# Side-chain swaps in a minibinder for a bacterial DUF309 protein

The target is a bacterial DUF309 domain-containing protein.

Target sequence: MSVQPPFDPAAAHRWFSGDFFNRVWEYLEKNDRSCEDSEKMLSLAHASLAHWRLREDATPQNFSIGYWQVSRVYAVLGMAELAHRYGVLSLHAAENEPPFYRAYAHEAIARAAQVGGDDATRMEHLEKARALLDEIEDDEERALLEPDLSELAS

Starting minibinder: MSPEERARRVLATLESLARRALRALEDPEARERAGPNFAENLRRYLEEAREEGGRPTRAFIELAHLARRAYFGQGGLFDPEERR

Predicted starting complex, target first:
């Protein structure tokens, strides 16, 4: 026996998984986030991910990017352990995906380590991301990743 | 390739991504979904980064972040067929 809402849940998941993900960026770019902004940002990132989990068509690449965003949200909020957890989830989702996704997962882990003051882990994962950068053939993907990795160099 | 040549190539590629994003943002619905300042910030940081020759200054980093935002847009600004 199933209970159906008065709308199409699949369409809602398709809409909000992307919509909420895209809304997170305006908060990530703020220099002076209020406590309320921070809670909204965190809520949107997790809500987006929940909708991705409920889509039948979600891919490992979708989860790699979704986990990466949640990791970045925790990093800008100064929450190093949670940023690390979601970076690791991003890496697991990307394990069989092109090097672009695996490299960004390592970037997330390195950034989490930077927030936590763990220089050894930051450098370890920065080096792994750089090795994967060398494997990327697509000029656009390299151009996106290179500046993010440069920010993490000490 | 020299560090200066690499920087110029990265900037050129980020410019290409920014221009594609700005094209997509000509659609009023896409602009509304992207947020109130996305297009204007793309234009501003692209201009500033070009003036600075692609050096890793604030403008270059901000441009790269906005290009990444456009590239990572899930079900949004870029679709996979346009990333080539």
């Amino acid at each position: 026996m199933s209970v159906q809402p008065p709308f199409d849940p699949a369409a809602a998941h398709r809409w909000f998984s992307g919509d909420f993900f895209n809304r997170v960026w305006e908060y990530l770019e703020k220099n002076d986030r209020s406590c309320e902004d921070s809670e909204k940002m965190l809520s949107l990132a997790h809500a987006s991910l929940a909708h991705w989990r409920l889509r039948e068509d979600a891919t490992p690449q979708n989860f790699s990017i979704g986990y990466w965003q949640v990791s970045r949200v925790y990093a800008v909020l100064g929450m190093a352990e949670l940023a690390h957890r979601y970076g690791v989830l991003s890496l697991h989702a990307a394990e069989n995906e092109p090097p672009f996704y695996r490299a960004y997962a390592h970037e997330a882990i390195a950034r989490a380590a930077q927030v936590g003051g763990d220089d050894a882990t930051r450098m370890e994962h920065l080096e792994k991301a750089r090795a994967l950068l060398d494997e990327i053939e697509d000029d656009e993907e390299r151009a996106l990743l290179e500046p993010d990795l440069s920010e993490l160099a000490s | 390739m020299s560090p200066e040549e690499r920087a110029r190539r990265v900037l050129a590629t980020l410019e290409s991504l920014a221009r594609r994003a700005l094209r997509a943002l000509e659609d009023p619905e896409a602009r509304e979904r992207a947020g109130p300042n996305f297009a204007e910030n793309l234009r501003r940081y692209l201009e500033e980064a070009r003036e600075e020759g692609g050096r890793p200054t604030r403008a270059f980093i901000e441009l790269a972040h906005l290009a990444r935002r456009a590239y990572f847009g899930q079900g949004g600004l870029f679709d996979p067929e346009e990333r080539r």

All structures and binding outcomes here were predicted by computation, and none was measured.

## Trial 1: Ala67 to Leu, Tyr71 to Phe, Gly76 to Pro

This design came out behind the starting one in the prediction and was dropped. In binder helix 4, Phe71 still lay against the target's Phe100, Glu141 and Leu144, but lacked the hydroxyl that had hydrogen-bonded to Glu141, a plausible cost. The binder's Leu67 only grazed target Leu144, as alanine had, and its Pro76 gave up a faint loop contact.

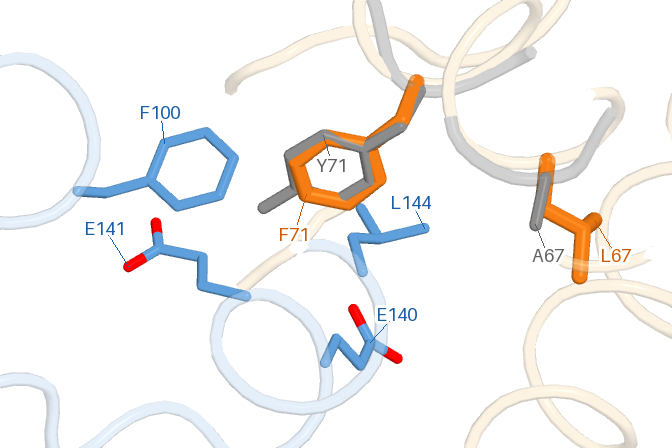
Tyr71 to Phe and Ala67 to Leu near target Phe100, Glu140, Glu141 and Leu144, with old side chains gray, new ones orange and target residues blue. In every panel, a dashed line is a polar contact in that particular model; the text goes by what most predictions agree on, which may be fewer bonds.

## Trial 2: Thr13 to Ser, Glu51 to Arg, Ile61 to Leu

The modelled interaction got stronger, and this design became the parent, the best so far and the base for further swaps. In binder helix 1, Thr13 had rested on target Glu140 and Ala143. The smaller Ser13 met Asp139 instead, while the binder's Ser16 gained a hydrogen bond to target Glu140. Binder Arg51 made no lasting contact and Leu61 hardly any, so the helix 1 rearrangement is a possible, unproven explanation.

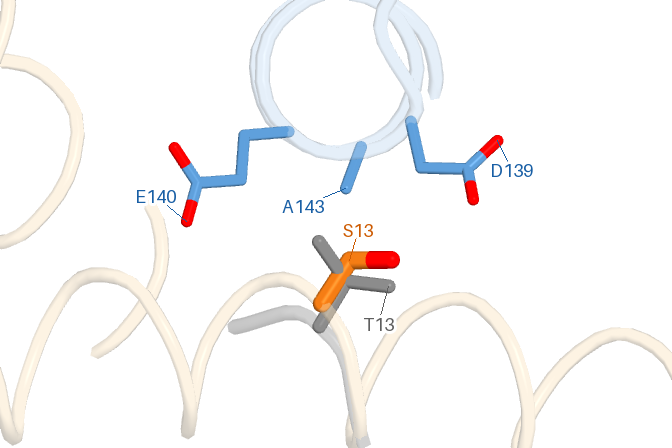
Thr13 to Ser beside target Asp139, Glu140 and Ala143.

## Trial 3: Ser16 to Arg, Glu32 to Arg, Gly73 to Asn

Superior by the score, this design became the parent. Binder Arg16 replaced serine's hydrogen bond with salt bridges to target Asp139 and Glu140, its long, positive side chain suiting these neighbouring acids. In the loop after helix 4, binder Asn73 hydrogen-bonded to target Asn22, which glycine had only brushed. Either swap may have helped, whereas binder Arg32, in helix 2, stayed clear of the target.

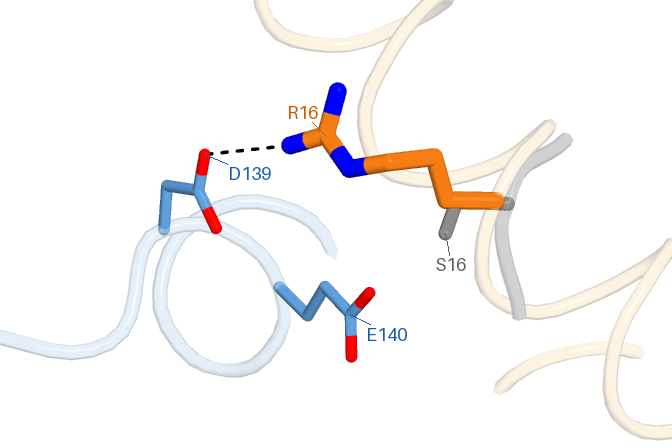
Ser16 to Arg beside target Asp139 and Glu140.

## Trial 4: Arg16 to Ser, Asn73 to Phe, Gln74 to Asp

The result was expected to be a weaker binder, so the parent stayed. Binder Gln74 had nestled against target Phe21, Trp52 and Ile65 while hydrogen-bonding to Asn62. The shorter, charged Asp74 kept Trp52, touched Gly18 and formed a salt bridge with target Arg55. That apparently did not offset the losses, which included the binder's Arg16 salt bridges and Asn73 hydrogen bond.

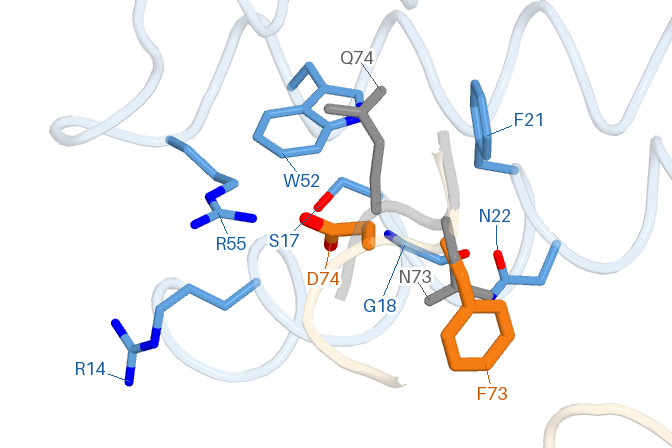
Gln74 to Asp and Asn73 to Phe near target Gly18, Phe21, Asn22, Trp52 and Arg55.

## Trial 5: Ser13 to Thr, Asn73 to Phe, Gln74 to Ser

These swaps weakened the modelled interaction and were discarded. Binder Ser74 touched target Gly18 and made a backbone hydrogen bond to Asn22, but seemed too short to fill glutamine's pocket. Binder Phe73 leaned on target Asn22 without asparagine's hydrogen bond. The binder's Thr13 touched more of the target than serine had, a reminder that extra contact need not improve a design.

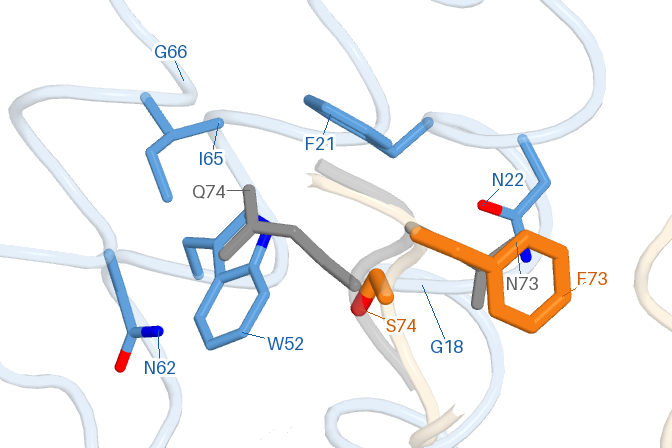
Gln74 to Ser and Asn73 to Phe near target Gly18, Phe21, Asn22, Trp52, Asn62 and Ile65.

## Trial 6: Leu17 to Ala, Tyr71 to Ile, Asn73 to Gln

The design fell far behind in the prediction and was rejected. No reliable bound arrangement emerged, so the new contacts are unknown. In the parent, binder Leu17 and Tyr71 both covered target Leu144 from different helices. Shrinking both may have exposed that hydrophobic patch, and isoleucine cannot supply tyrosine's hydrogen bond to target Glu141. The effect of lengthening binder residue 73 cannot be separated out.

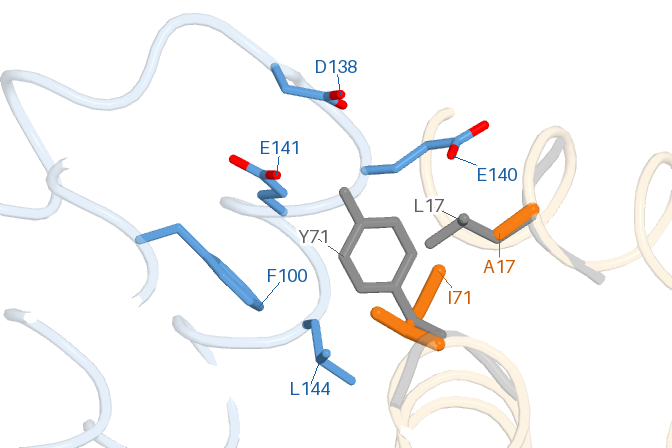
Tyr71 to Ile and Leu17 to Ala with target Phe100, Asp138, Glu140, Glu141 and Leu144.

## Trial 7: Arg33 to Lys, Ala67 to Val, Gln74 to Asn

Predicted binding was about level, and the parent was retained. Binder Asn74 preserved the packing against target Phe21, Trp52 and Ile65 and the hydrogen bonding to Asn62, suggesting that a shorter neutral amide also fits. Binder Val67 settled against target Leu144, while Lys33, in binder helix 2, exchanged contact with target Trp15 for a backbone hydrogen bond to Asn22.

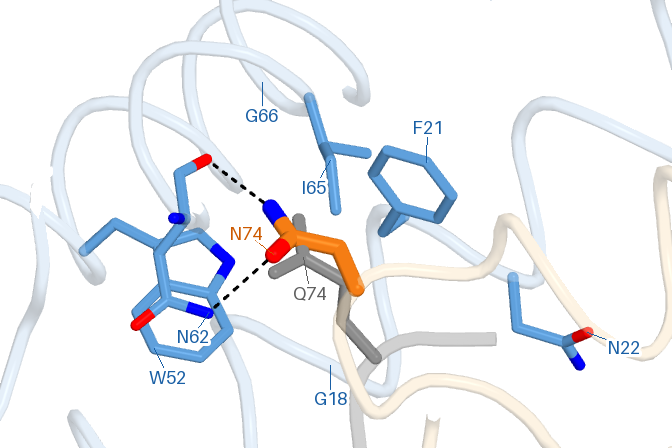
Gln74 to Asn among target Phe21, Trp52, Asn62 and Ile65.

## Trial 8: Ser13 to Gly, Asn73 to Phe, Gln74 to Tyr

This combination was far inferior by the score and was dropped. Binder Tyr74 was out of the pocket, only skimming target Asn22, perhaps because its rigid ring was too bulky. Binder Phe73 rested on target Gly18 and Asn22 without a hydrogen bond. Binder Gly13 made only faint contacts, and glycine also tends to destabilize helices.

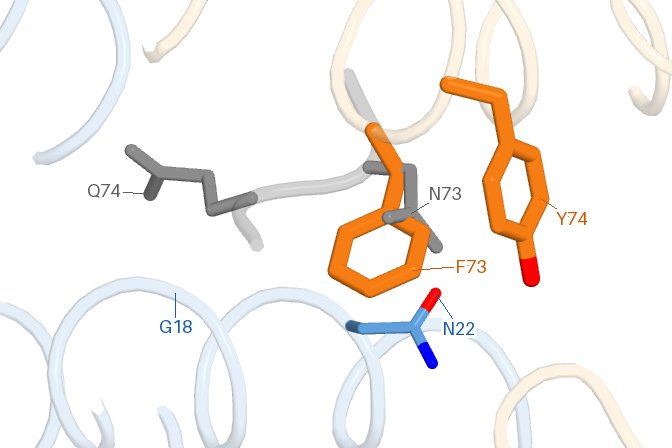
Gln74 to Tyr and Asn73 to Phe near target Gly18 and Asn22, with the old binder laid onto the new pose.

## Trial 9: Ala18 to Gln, Gln74 to Phe

A much weaker binder was predicted, leaving the parent in place. Binder Phe74 held none of glutamine's contacts, and neighbouring Phe72 lost target Trp25. Binder position 18, in helix 1, had no stable target contact before or after, making position 74 the likelier cause. A pocket lined with aromatic rings does not necessarily have room for another.

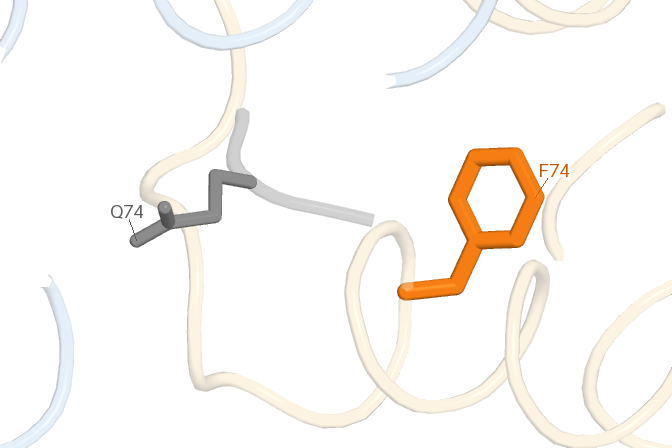
Gln74 to Phe, with the old binder laid onto the new pose and no target residue close enough to draw.

## Trial 10: Leu61 to Ile, Ala64 to Pro, Phe72 to Met

The modelled interaction became much weaker, and these helix 4 swaps were discarded. Binder Phe72 had spanned a broad hydrophobic surface. Flexible Met72 kept target Trp68, Phe100 and Tyr104 but lost Phe21, Trp25 and Ile65. Binder Pro64 still touched target Pro147, yet proline lacks a backbone NH and may have distorted the helix. Binder Ile61 lost only marginal contacts.

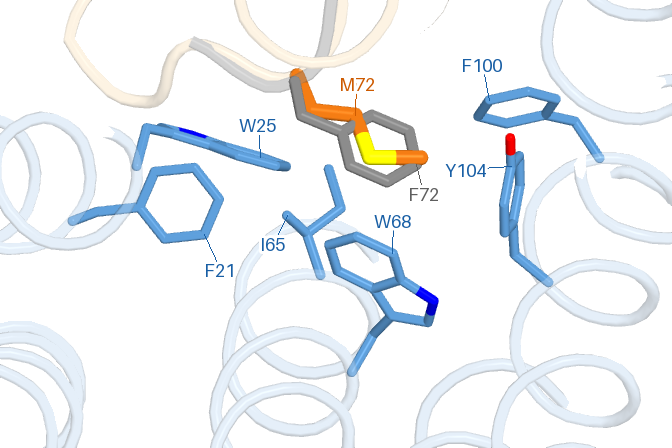
Phe72 to Met among target Phe21, Trp25, Ile65, Trp68, Phe100 and Tyr104.

## Trial 11: Ser13 to Thr, Arg16 to Ser, Asn73 to Gly

Restoring these starting residues put the design far behind in the prediction, so the parent stood. The binder lost its Arg16 salt bridges to target Asp139 and Glu140 and its Asn73 hydrogen bond to target Asn22. Binder Thr13's wider contact evidently did not compensate. This supports the earlier swaps as a group without singling one out.

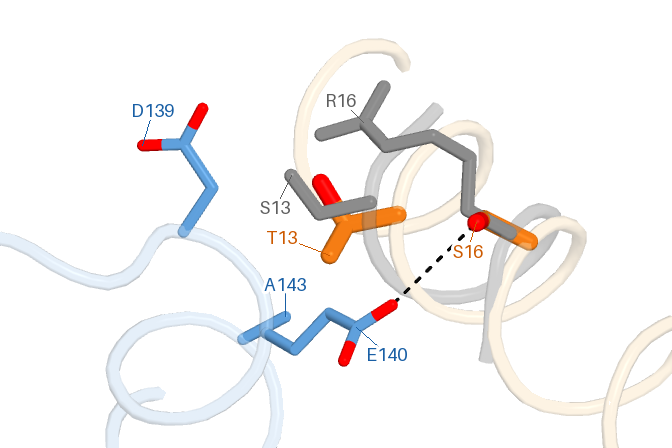
Ser13 to Thr and Arg16 to Ser beside target Asp139, Glu140 and Ala143.

## Trial 12: Arg6 to Tyr, Arg33 to Leu

The score was essentially unchanged, and neither swap was carried forward. In binder helix 1, Tyr6 lay against target Glu146 and hydrogen-bonded to it, where arginine had scarcely reached. Binder Leu33 gave up arginine's contact with target Trp15. A gain and a loss may have cancelled, or both may have mattered little.

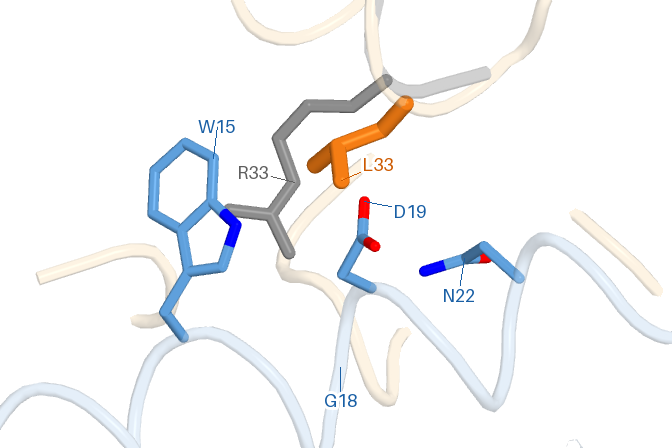
Arg33 to Leu near target Trp15, Gly18, Asp19 and Asn22.

## Trial 13: Ser13 to Ala, Leu17 to Tyr, Gln74 to Leu

Expected to bind much more weakly, this design was set aside. Binder Leu74 kept the packing against target Phe21, Trp52 and Ile65 but could not hydrogen-bond to Asn62, hinting that fit alone is insufficient. However, binder Tyr17 also lost leucine's contact with target Leu144, and binder Ala13 shifted from target Glu140 to Asp139, so the cost may be shared.

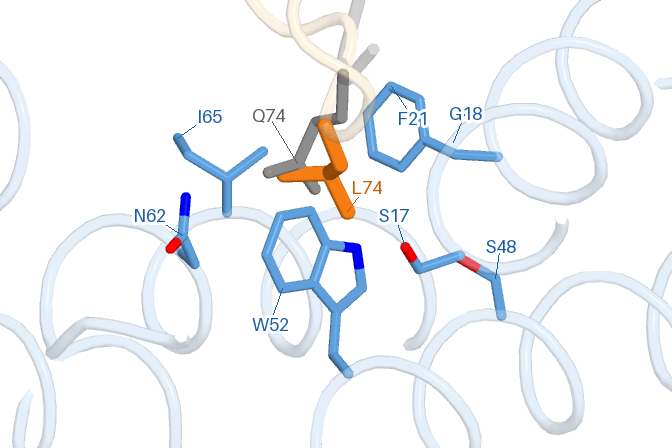
Gln74 to Leu among target Phe21, Trp52, Asn62 and Ile65.

## Trial 14: Arg6 to Tyr, Phe60 to Leu

This pair came out ahead in the prediction and gave the new parent. Binder Tyr6 again packed against and hydrogen-bonded to target Glu146. In binder helix 4, Leu60 gave up phenylalanine's contact with target Pro147, which the binder's Leu61 took over. Binder His65 switched its hydrogen bond from target Glu151 to Asp148, and binder Asn73 lost its bond to Asn22. Tyr6 had only tied when paired with Leu33, so helix 4 resettling may have contributed, though neither swap was tested alone.

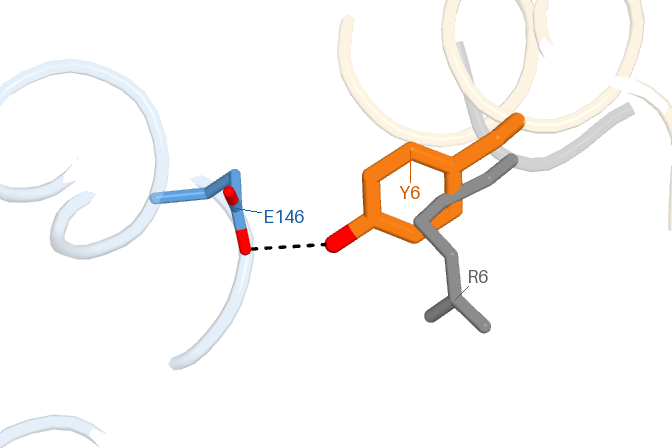
Arg6 to Tyr beside target Glu146.

## Trial 15: Tyr6 to Arg, Leu42 to Phe, His65 to Arg

The variant was inferior by the score and was not kept. Binder Arg6 gave up tyrosine's hold on target Glu146, while binder Arg65 lost histidine's hydrogen bond to target Asp148 and merely brushed Glu29. Both losses may have counted, since a positive charge near acids does not guarantee a salt bridge. Binder position 42, in helix 3, remained off the interface.

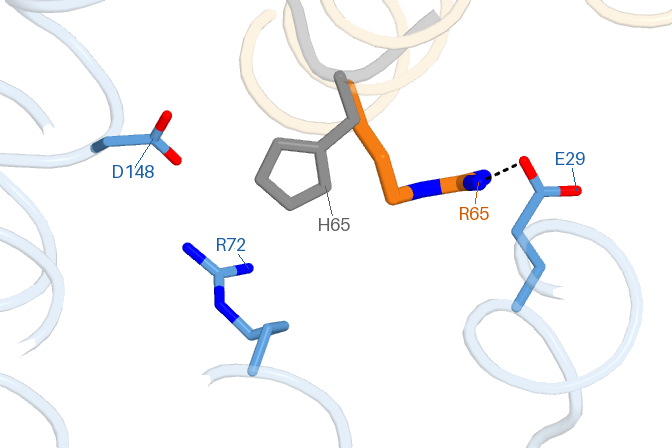
His65 to Arg near target Glu29, Arg72 and Asp148.

## Trial 16: Tyr71 to Glu, Gln74 to Met

Modelled binding weakened sharply, and the parent remained. Neither new binder side chain held a stable target contact. Glu71 replaced a ring suited to target Phe100 and Leu144 with a charge that target Glu141 would probably repel. Met74 resembles glutamine in length but lacks the amide that had bonded to target Asn62.

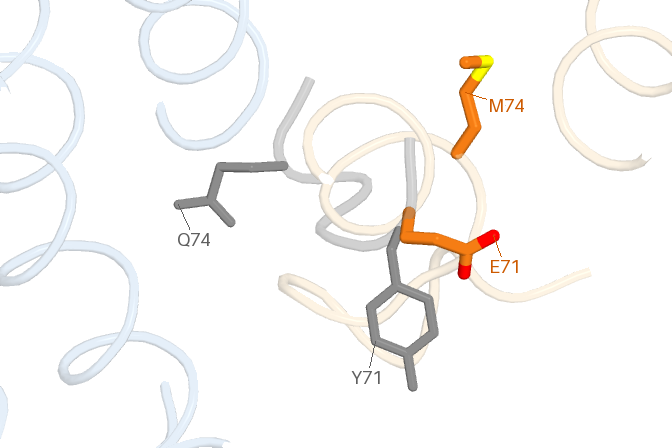
Gln74 to Met and Tyr71 to Glu, with the old binder laid onto the new pose and no target residue close enough to draw.

## Trial 17: Tyr6 to Arg, Ser13 to Thr, Gln74 to Asp

This design landed far behind in the prediction and was dropped. Of glutamine's pocket contacts, binder Asp74 retained only target Trp52, again suggesting that an acid fits poorly there. Binder Arg6 did form a salt bridge with target Glu146, and binder Thr13 broadened its contact, but binder Arg16 lost its salt bridge to target Glu140.

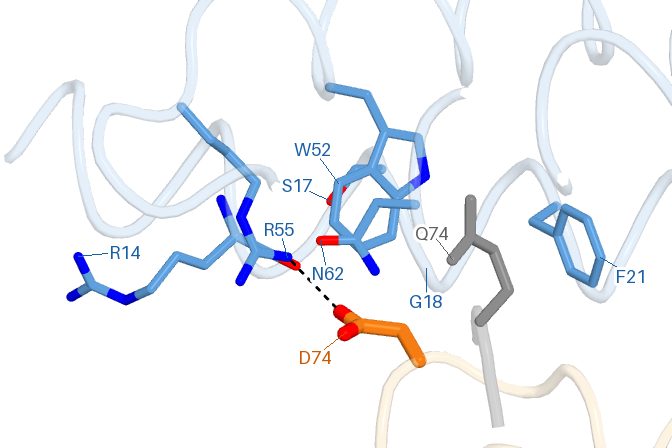
Gln74 to Asp near target Phe21, Trp52, Arg55 and Asn62.

## The final design

The best design came from trial 14 and was predicted to bind far more strongly than the start, with a confidently modelled interface. It carried Arg6 to Tyr, Thr13 to Ser, Ser16 to Arg, Glu32 to Arg, Glu51 to Arg, Phe60 to Leu, Ile61 to Leu and Gly73 to Asn.

Final sequence: MSPEEYARRVLASLERLARRALRALEDPEARRRAGPNFAENLRRYLEEARREGGRPTRALLELAHLARRAYFNQGGLFDPEERR

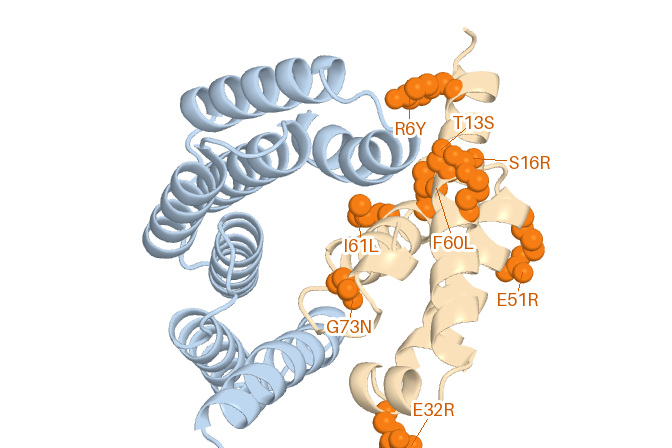
The final complex, with the target pale blue, the binder pale orange and side chains that differ from the start as orange spheres.

## What the predictions favor for this target

Because swaps came in groups, these preferences are inferences. The predictions favor an aromatic core, with binder Phe72 against target Ile65, Trp68, Phe100 and Tyr104, and binder Tyr71 covering target Phe100 and Leu144 while hydrogen-bonding to Glu141. Binder position 74 appears to need a neutral amide, Gln or Asn, that packs against target Phe21, Trp52 and Ile65 and bonds to Asn62.

Along binder helix 1, they favor leucines at 14 and 17 over target Leu144, a small serine at 13, and arginines at 16 and 20 facing the target's acidic Asp139 and Glu140. Binder Tyr6 suits target Glu146. On helix 4, binder Leu61 and Ala64 cover target Pro147, while binder His65 and Arg68 engage target Asp148.

The predictions argue against aromatic, acidic, tiny or purely hydrophobic side chains at binder position 74, replacing Tyr71, Phe72 or Leu17, removing Arg16's charge, and putting proline inside helix 4.